# Shaping a nanobody against Spx

The target chain ends in a glycine, a residue that has no side chain and offers a partner only backbone. That chain is the regulatory protein Spx from Bacillota, or possibly one domain of it.

Target sequence: MNFLFVEYPKCSTCQKAKKWLDAHGVSYDSRSIVEQNPSAAELKEWVARSGLPLKRFFNTSGRKYQALGLKDRLPQMSEAEQLELLATDGMLVKRPLLVGSGLVLAGFREKEWEAALEG

Starting nanobody: EVQLVESGGGLVQAGGSLRLSCAASGSPYYSINRRWYRQAPGKQRELVASIRFNGRIEYVDSVKGRFTISRDNAENTLYLQMNSLKPEDTAVYYCWDVIYRGGRQEYWGQGTQVTVSS

Predicted complex (target, then binder):
Amino acid sequence: MNFLFVEYPKCSTCQKAKKWLDAHGVSYDSRSIVEQNPSAAELKEWVARSGLPLKRFFNTSGRKYQALGLKDRLPQMSEAEQLELLATDGMLVKRPLLVGSGLVLAGFREKEWEAALEG
Amino acid sequence: EVQLVESGGGLVQAGGSLRLSCAASGSPYYSINRRWYRQAPGKQRELVASIRFNGRIEYVDSVKGRFTISRDNAENTLYLQMNSLKPEDTAVYYCWDVIYRGGRQEYWGQGTQVTVSS
């Protein structure tokens, strides 16, 4: 089974997640969250597949998130507007993402990834 | 809703073979981890064989070299080929599947009886 690993290569959390995937023998293709940022349609599908709230897909600790005041703005936006916003800039998107046919994980949380993949 | 249905069980003489099937229906996605369990009368359910997301296959020691787990992704079906069967392999065999979607959800089949006569 082959996964899509959506990452920012300079991010230490993405680097830790990649080492974790390699150590667990997970097969994946890498995709730059900046150079090949997710589209609104991709994000809509991934959010639905993940079973996670849309908020989990925002990089809430990121400079652009904070500069745009998104903590106060997001509650006033529809899901469609939020998805379109995420699609404007990959730096707004939570990383890493692990995308498979039966599984989408947002952000590296080792216990969560172990529970999802080790099962 | 995912539904798992086992088939292929039955009565067989010691030394014989059976092939179990587990068909998955009601879901548009593939399970990442798949397993066979068995439960003999009066005993706890035990893992028999597993096939993982990374292709790793594991067996309980008592069936190693005799049983083979495999899958057909196009048909969404899990198999257990059981060769050189022994009376101690007598049990109800269950397939098992897990889906992680905001949380862990396990699915079990209803089981298929395997009886190995001496």

All structures and binding effects here were computed, not measured, and may be mistaken. Mutations refer to the binder, whose numbering is sequential and follows no antibody scheme.

## The CDR1 and CDR2 surface

Round 1 made N33T in CDR1. The starting nanobody could not be placed reliably on Spx, so none of its residues, Asn33 included, had assignable contacts. The mutant underperformed in silico, and its placement was also uncertain.

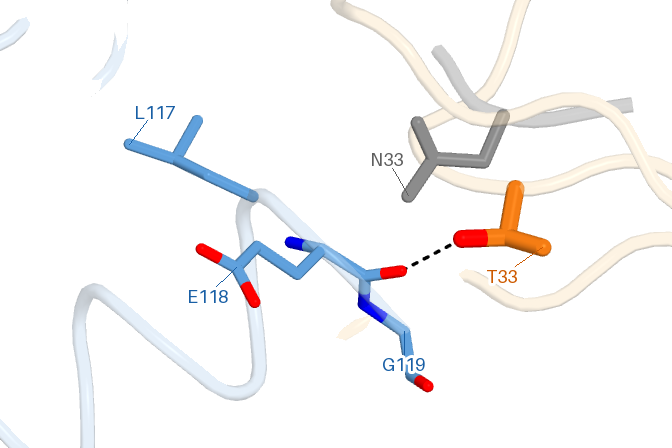
N33T is shown with the old side chain in gray, the new one in orange, and target Leu117, Glu118 and Gly119 in blue. Dashes in these pictures mark polar contacts in a single prediction; the text goes by what most predictions agree on, which may be fewer bonds.

Round 2 paired N33M with R35Y, trading an amide and a positive charge in CDR1 for more hydrophobic groups. Binding was predicted to weaken, with no trustworthy pose to explain why.

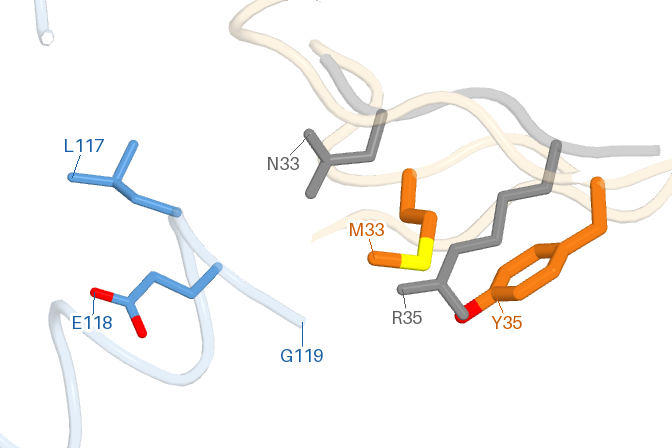
N33M and R35Y appear with target Leu117, Glu118 and Gly119.

Round 3 changed one hydrophobic residue in each CDR through I32L, F53I and W96Y. The set was expected to reduce affinity, and the docking stayed unresolved.

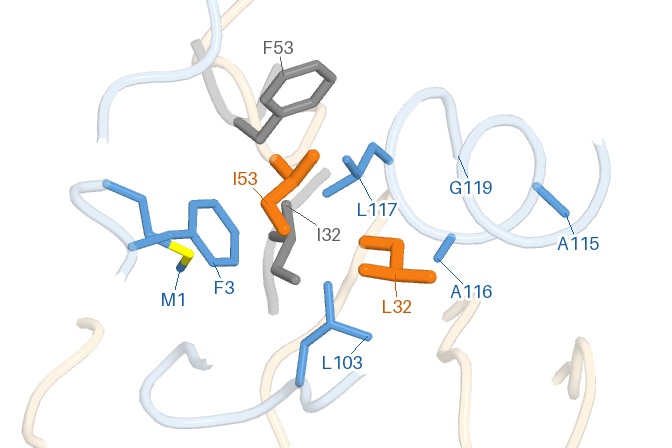
F53I and I32L are drawn with target residues including Met1, Phe3, Leu103 and Leu117.

In round 4, I32L came with N54S, which shortened a polar side chain in CDR2. The pair underperformed in silico, again without dependable contacts.

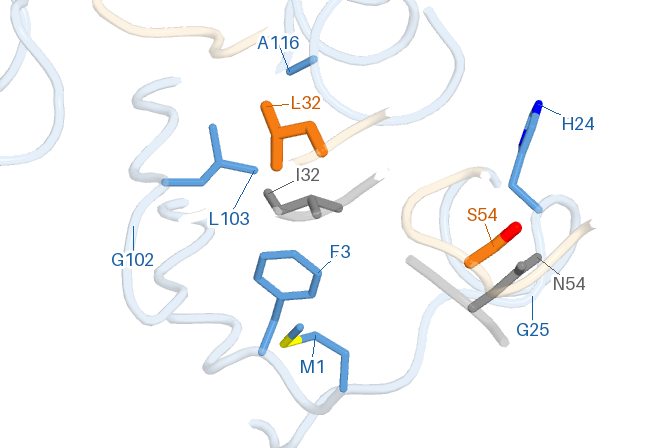
I32L and N54S are shown with target residues including Met1, Phe3, His24 and Leu103.

Round 5 removed a long, charged CDR2 side chain with R52A. Weaker binding was predicted. The arginine may have been useful, but the uncertain pose could not show how.

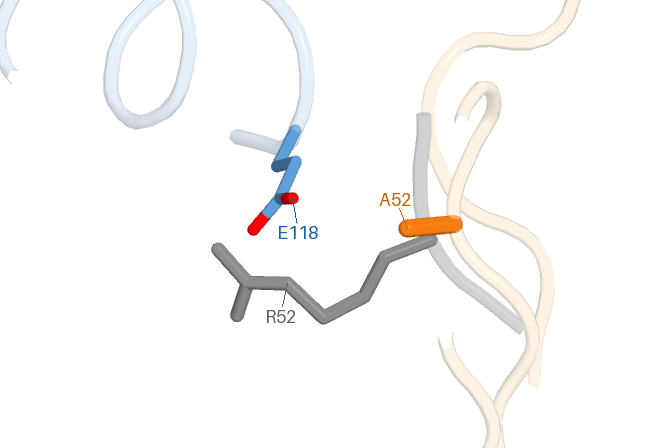
R52A appears with target Glu118, the old binder overlaid on the new pose.

Round 6 combined Y30E, N33R and F53Y, adding opposite charges to CDR1 and a hydroxyl to CDR2. This was expected to reduce affinity and gave no reliable pose. The starting sequence remained the best design so far.

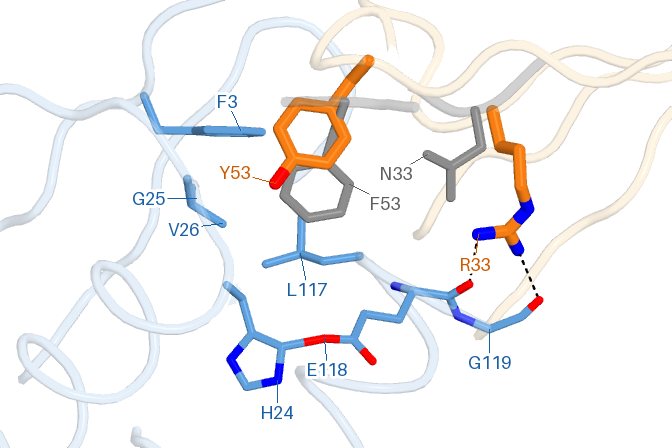
F53Y and N33R are drawn with target residues including Phe3, Val26, Leu117 and Glu118.

Round 7 tried Y30P, replacing a large aromatic residue in CDR1. It was predicted to strengthen binding and was kept. The complex now had a credible pose, with binder Pro30 against the target loop at Ser101 and Gly102. Proline restricts backbone rotation, so it may have held CDR1 in a shape suited to that loop.

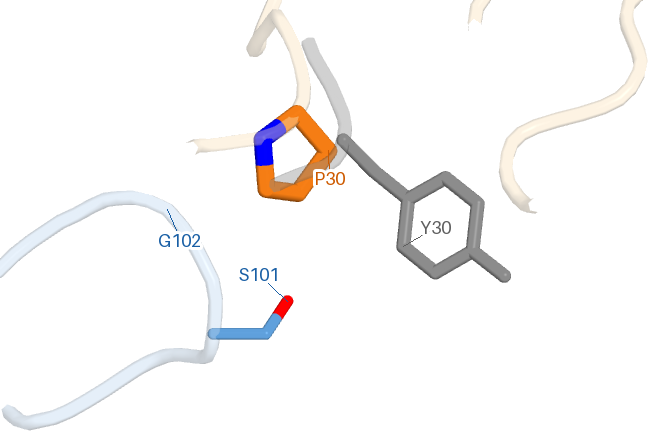
Y30P is shown with target Ser101 and Gly102.

## Around the target's C-terminus

Round 8 made R52K and V98F. Binder Arg52 had formed a salt bridge with target Glu118 and a hydrogen bond to the Leu117 backbone, while Val98 in CDR3 had grazed target Gly119. The pair outperformed the best design so far in silico and was carried forward.

Lys52 only brushed Glu118, but Phe98 lay against target Ala116 and Gly119. Elsewhere, CDR1 contacts shifted from target Gly102 toward Ser101, and binder Phe53 lost a backbone hydrogen bond with target Met1. The new ring's packing may have outweighed the lost polar contacts, although neither mutation was tested alone.

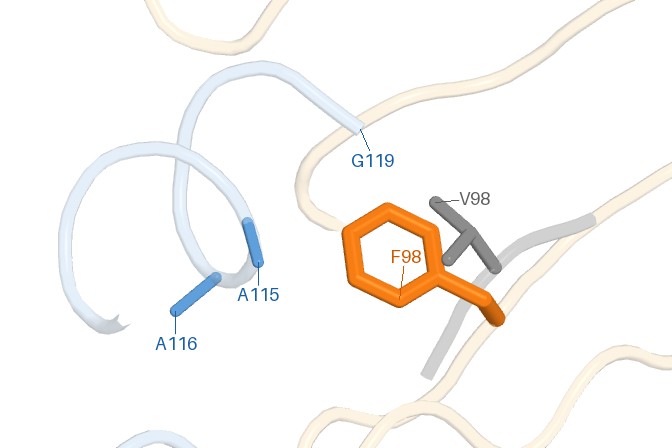
V98F appears with target Ala115, Ala116 and Gly119.

Round 9 tested F53Y, where the phenylalanine had rested on target Val26, Leu117 and Glu118. Predicted binding was essentially unchanged, so Phe53 stayed. The tyrosine kept that packing and added hydrogen bonds to target Glu118 and the backbones of Met1 and His24. Such bonds may gain little when they merely replace bonds to water.

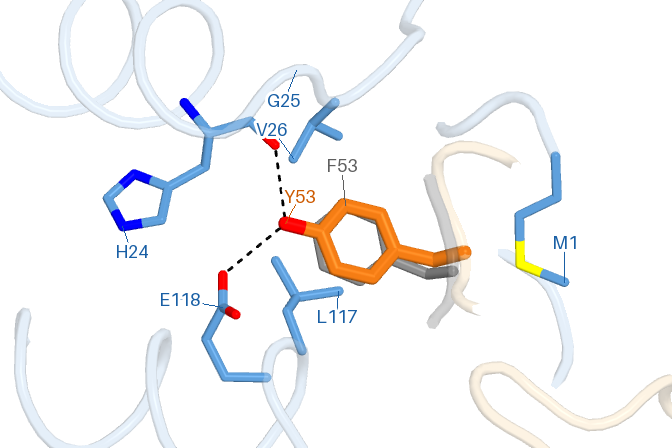
F53Y is drawn with target residues including Met1, His24, Val26 and Glu118.

## The patch at target Leu103 and the adjoining helix

Round 10 introduced I32F and R104F. Binder Ile32 had touched target Leu103, and Arg104 in CDR3 had packed against target Gly119 and hydrogen-bonded to its backbone. The combination was predicted to weaken binding and was dropped.

Phe32 spread over target Met1, Phe3, Gly102 and Leu103, while Phe104 kept the packing without the hydrogen bond. Binder Pro30 also lost its bond to target Ser101, and binder Arg101 left target Gly51. Either ring could have been responsible.

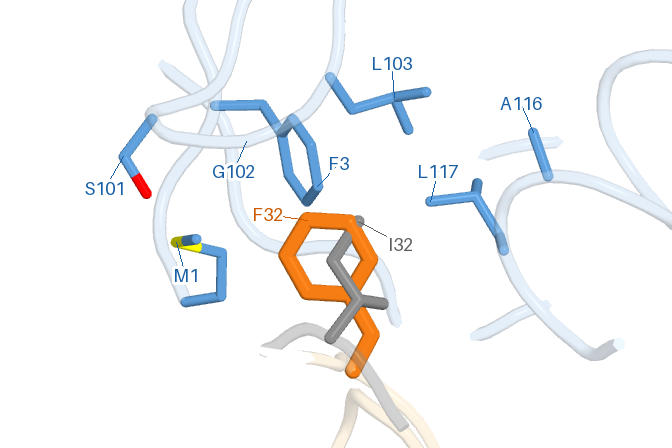
I32F is shown with target residues including Met1, Phe3, Gly102 and Leu103.

Round 11 made I32L alone, reshaping the side chain that sat on target Leu103. The mutation was expected to enhance affinity and was retained. Leu32 reached target Met1 and Phe3 as well as Leu103, and binder Phe53 regained its backbone bond with Met1.

Leucine branches farther from the backbone than isoleucine, which probably suited this hydrophobic patch. In rounds 3 and 4, its companion mutations or the absence of Pro30 may have masked that benefit.

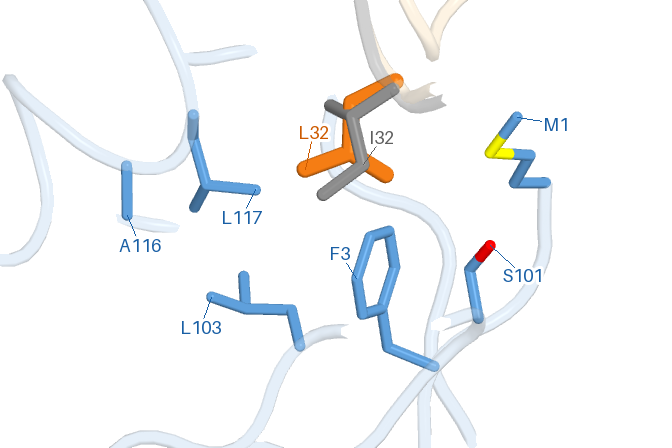
I32L appears with target residues including Met1, Phe3 and Leu103.

Round 12 combined S31P, N33R and F53Y. Binder Ser31 had skimmed target Met1, and Asn33 had hydrogen-bonded to the target backbone at Leu117 and Gly119. Phe53 had contacted target Val26 and Leu117 alongside its Met1 bond. The trio outperformed the best design so far in silico, and all three were kept.

Arg33 bonded to the backbones of target Ala115, Ala116 and Glu118 and lay against Gly119. The end of a helix exposes carbonyl oxygens, which plausibly suited arginine's charge and multiple donors. Tyr53 kept the backbone bond and covered target Met1, Phe3 and Leu117, while Pro31 still hardly met the target. Binder Pro30 took over from Tyr29 in packing against target Ser101 and Gly102, though it lost its hydrogen bond.

No single mutation could be credited. N33R and F53Y had also appeared in round 6, so their value likely depended on the surrounding loop.

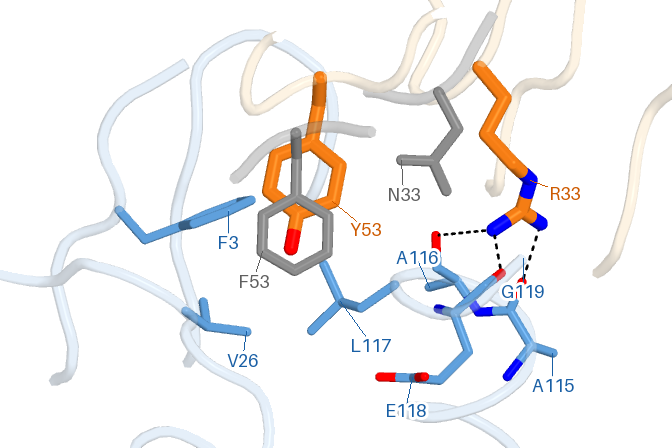
F53Y and N33R are drawn with target Phe3, Val26 and Ala115 through Gly119.

## The CDR3 edge

Round 13 made I99Y, R104P and Q105H. Binder Arg104 by then only grazed target Ala115, and the other two residues had no lasting contact. Stronger binding was predicted, and the set was carried forward. None of the new residues touched Spx steadily, so contacts did not explain the gain, though an effect on loop shape was possible.

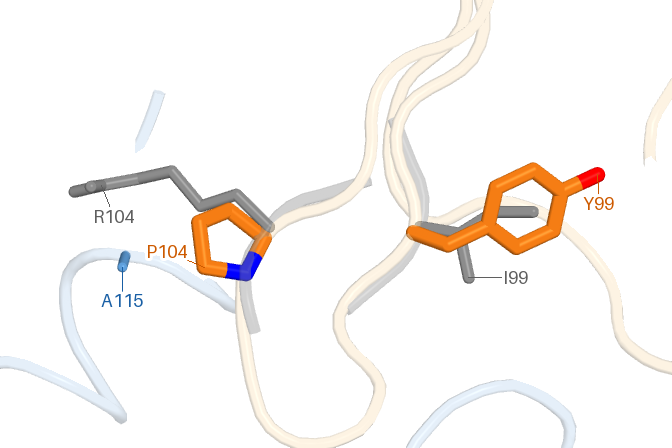
R104P and I99Y are shown with target Ala115.

## Where the target's two ends meet

Round 14 tried L32Y, at the leucine lying against target Met1, Leu103 and Ala116. It was expected to reduce affinity sharply and was discarded. Tyr32 contacted target Phe3 and Leu103, but binder Arg33 lost its bonds to Ala115 and Ala116, and Tyr53 lost its bond with Met1. The larger ring probably displaced its neighbors, a reading also compatible with Phe32 in round 10.

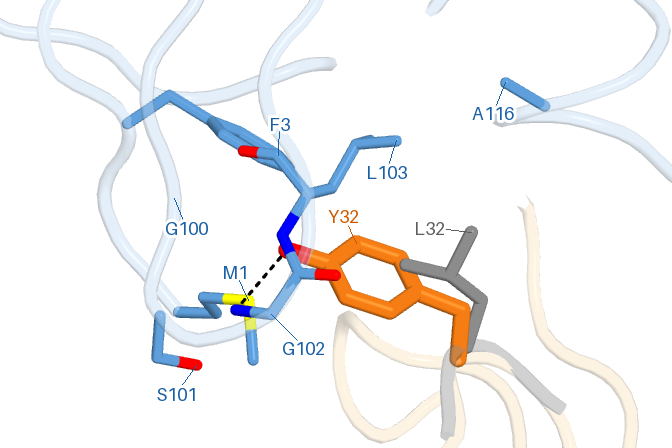
L32Y appears with target residues including Met1, Phe3, Leu103 and Ala116.

Round 15 altered CDR1 with P30W, P31L and R33M. Pro30 had sat on target Ser101 and Gly102, Pro31 had brushed Met1, and Arg33 had bonded to the helix end. The variant underperformed by a wide margin in silico and was set aside.

Trp30 and Met33 made only glancing contacts, and Leu31 made no steady one. Binder Leu32 and Tyr53 also lost interactions with target Met1. Losing both the prolines' rigidity and arginine's donors may have loosened the interface, despite a new salt bridge from binder Lys52 to target Glu118.

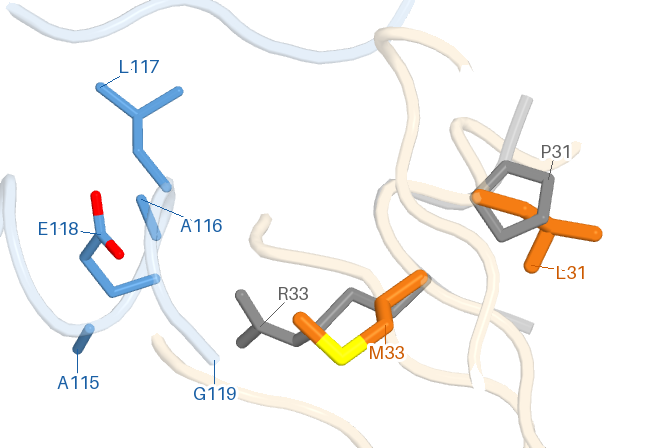
R33M and P31L are drawn with target Ala115 through Gly119.

Round 16 brought together R35H, Y53D and F98I. Binder Arg35 had lightly touched target Gly119, and Phe98 had skimmed Ala115 and Ala116, whereas Tyr53 had packed against Met1, Phe3 and Leu117. These mutations were predicted to weaken binding and were not kept.

The nanobody adopted a different pose, with no steady contact from His35 or Asp53 and only faint ones from Ile98. A short, charged aspartate was probably a poor match for the hydrophobic surface, although its effect was not isolated.

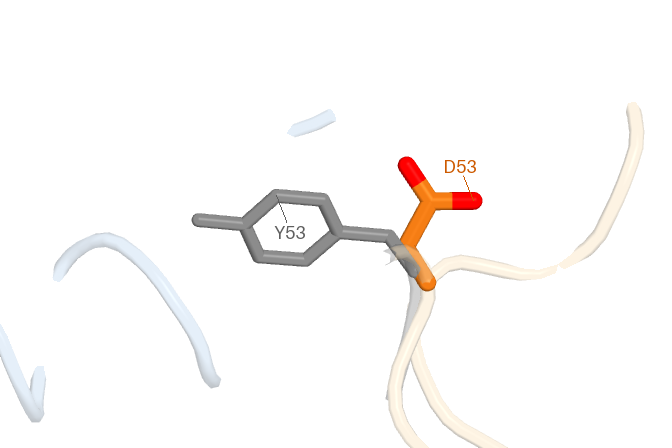
Y53D is shown with the old binder overlaid on the new pose and no target residue near enough to draw.

Round 17 made R33N, Y53I and G102Y. Arg33 had held the target's helix end, Tyr53 had covered Met1, Phe3 and Leu117, and the binder's own Gly102 had shared a backbone hydrogen bond with target Ser50. Affinity was expected to fall steeply, so the best design so far stood.

Asn33 bonded only to target Gly119, and Ile53 touched only Met1. Tyr102 kept the Ser50 bond and added packing on target Leu52 and Pro53. The shorter reach at binder positions 33 and 53 plausibly cost more than this packing returned.

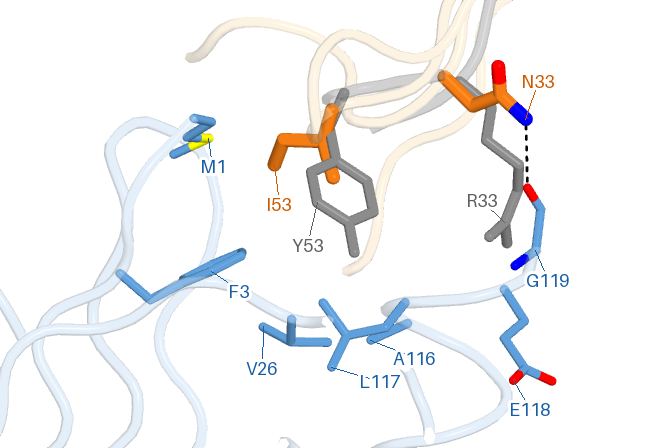
Y53I and R33N appear with target residues including Met1, Phe3, Leu117 and Gly119.

## The interface as a whole

The overall best design came from round 13 and carried Y30P, S31P, I32L, N33R, R52K, F53Y, V98F, I99Y, R104P and Q105H. It far outperformed the starting nanobody in silico, and its interface was modelled with confidence.

Final nanobody: EVQLVESGGGLVQAGGSLRLSCAASGSPYPPLRRRWYRQAPGKQRELVASIKYNGRIEYVDSVKGRFTISRDNAENTLYLQMNSLKPEDTAVYYCWDFYYRGGPHEYWGQGTQVTVSS

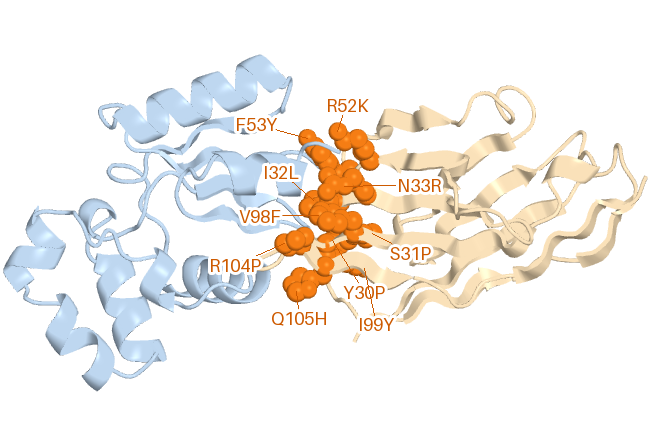
The whole final complex is shown with the target in pale blue, the binder in pale orange, and side chains that differ from the start as orange spheres.

The predictions favored proline at binder position 30, against target Ser101 and Gly102, and leucine at 32, against target Met1, Leu103 and Ala116. Each was supported by a single mutation. With support only from combinations, they also favored a long hydrogen-bond donor, arginine, at 33 for the exposed backbone of the helix end, and an aromatic ring at 53 over target Met1, Phe3 and Leu117.

Other modelled contacts were never tested individually. Binder Tyr100 lay across target Leu103, Leu105 and the last helix, while binder Arg101 and Gly102 bonded to the target backbone from Ala48 to Ser50. Binder Tyr29 rested on target Arg49, and Lys52 bonded to the target's Leu117 backbone.

The predictions disfavored aromatic bulk at 32, along with combinations that removed the CDR1 prolines, shortened Arg33 or took the ring from 53. Overall, they favored a restrained CDR1, hydrophobic side chains sized to the patch, and donors that could reach the target's backbone.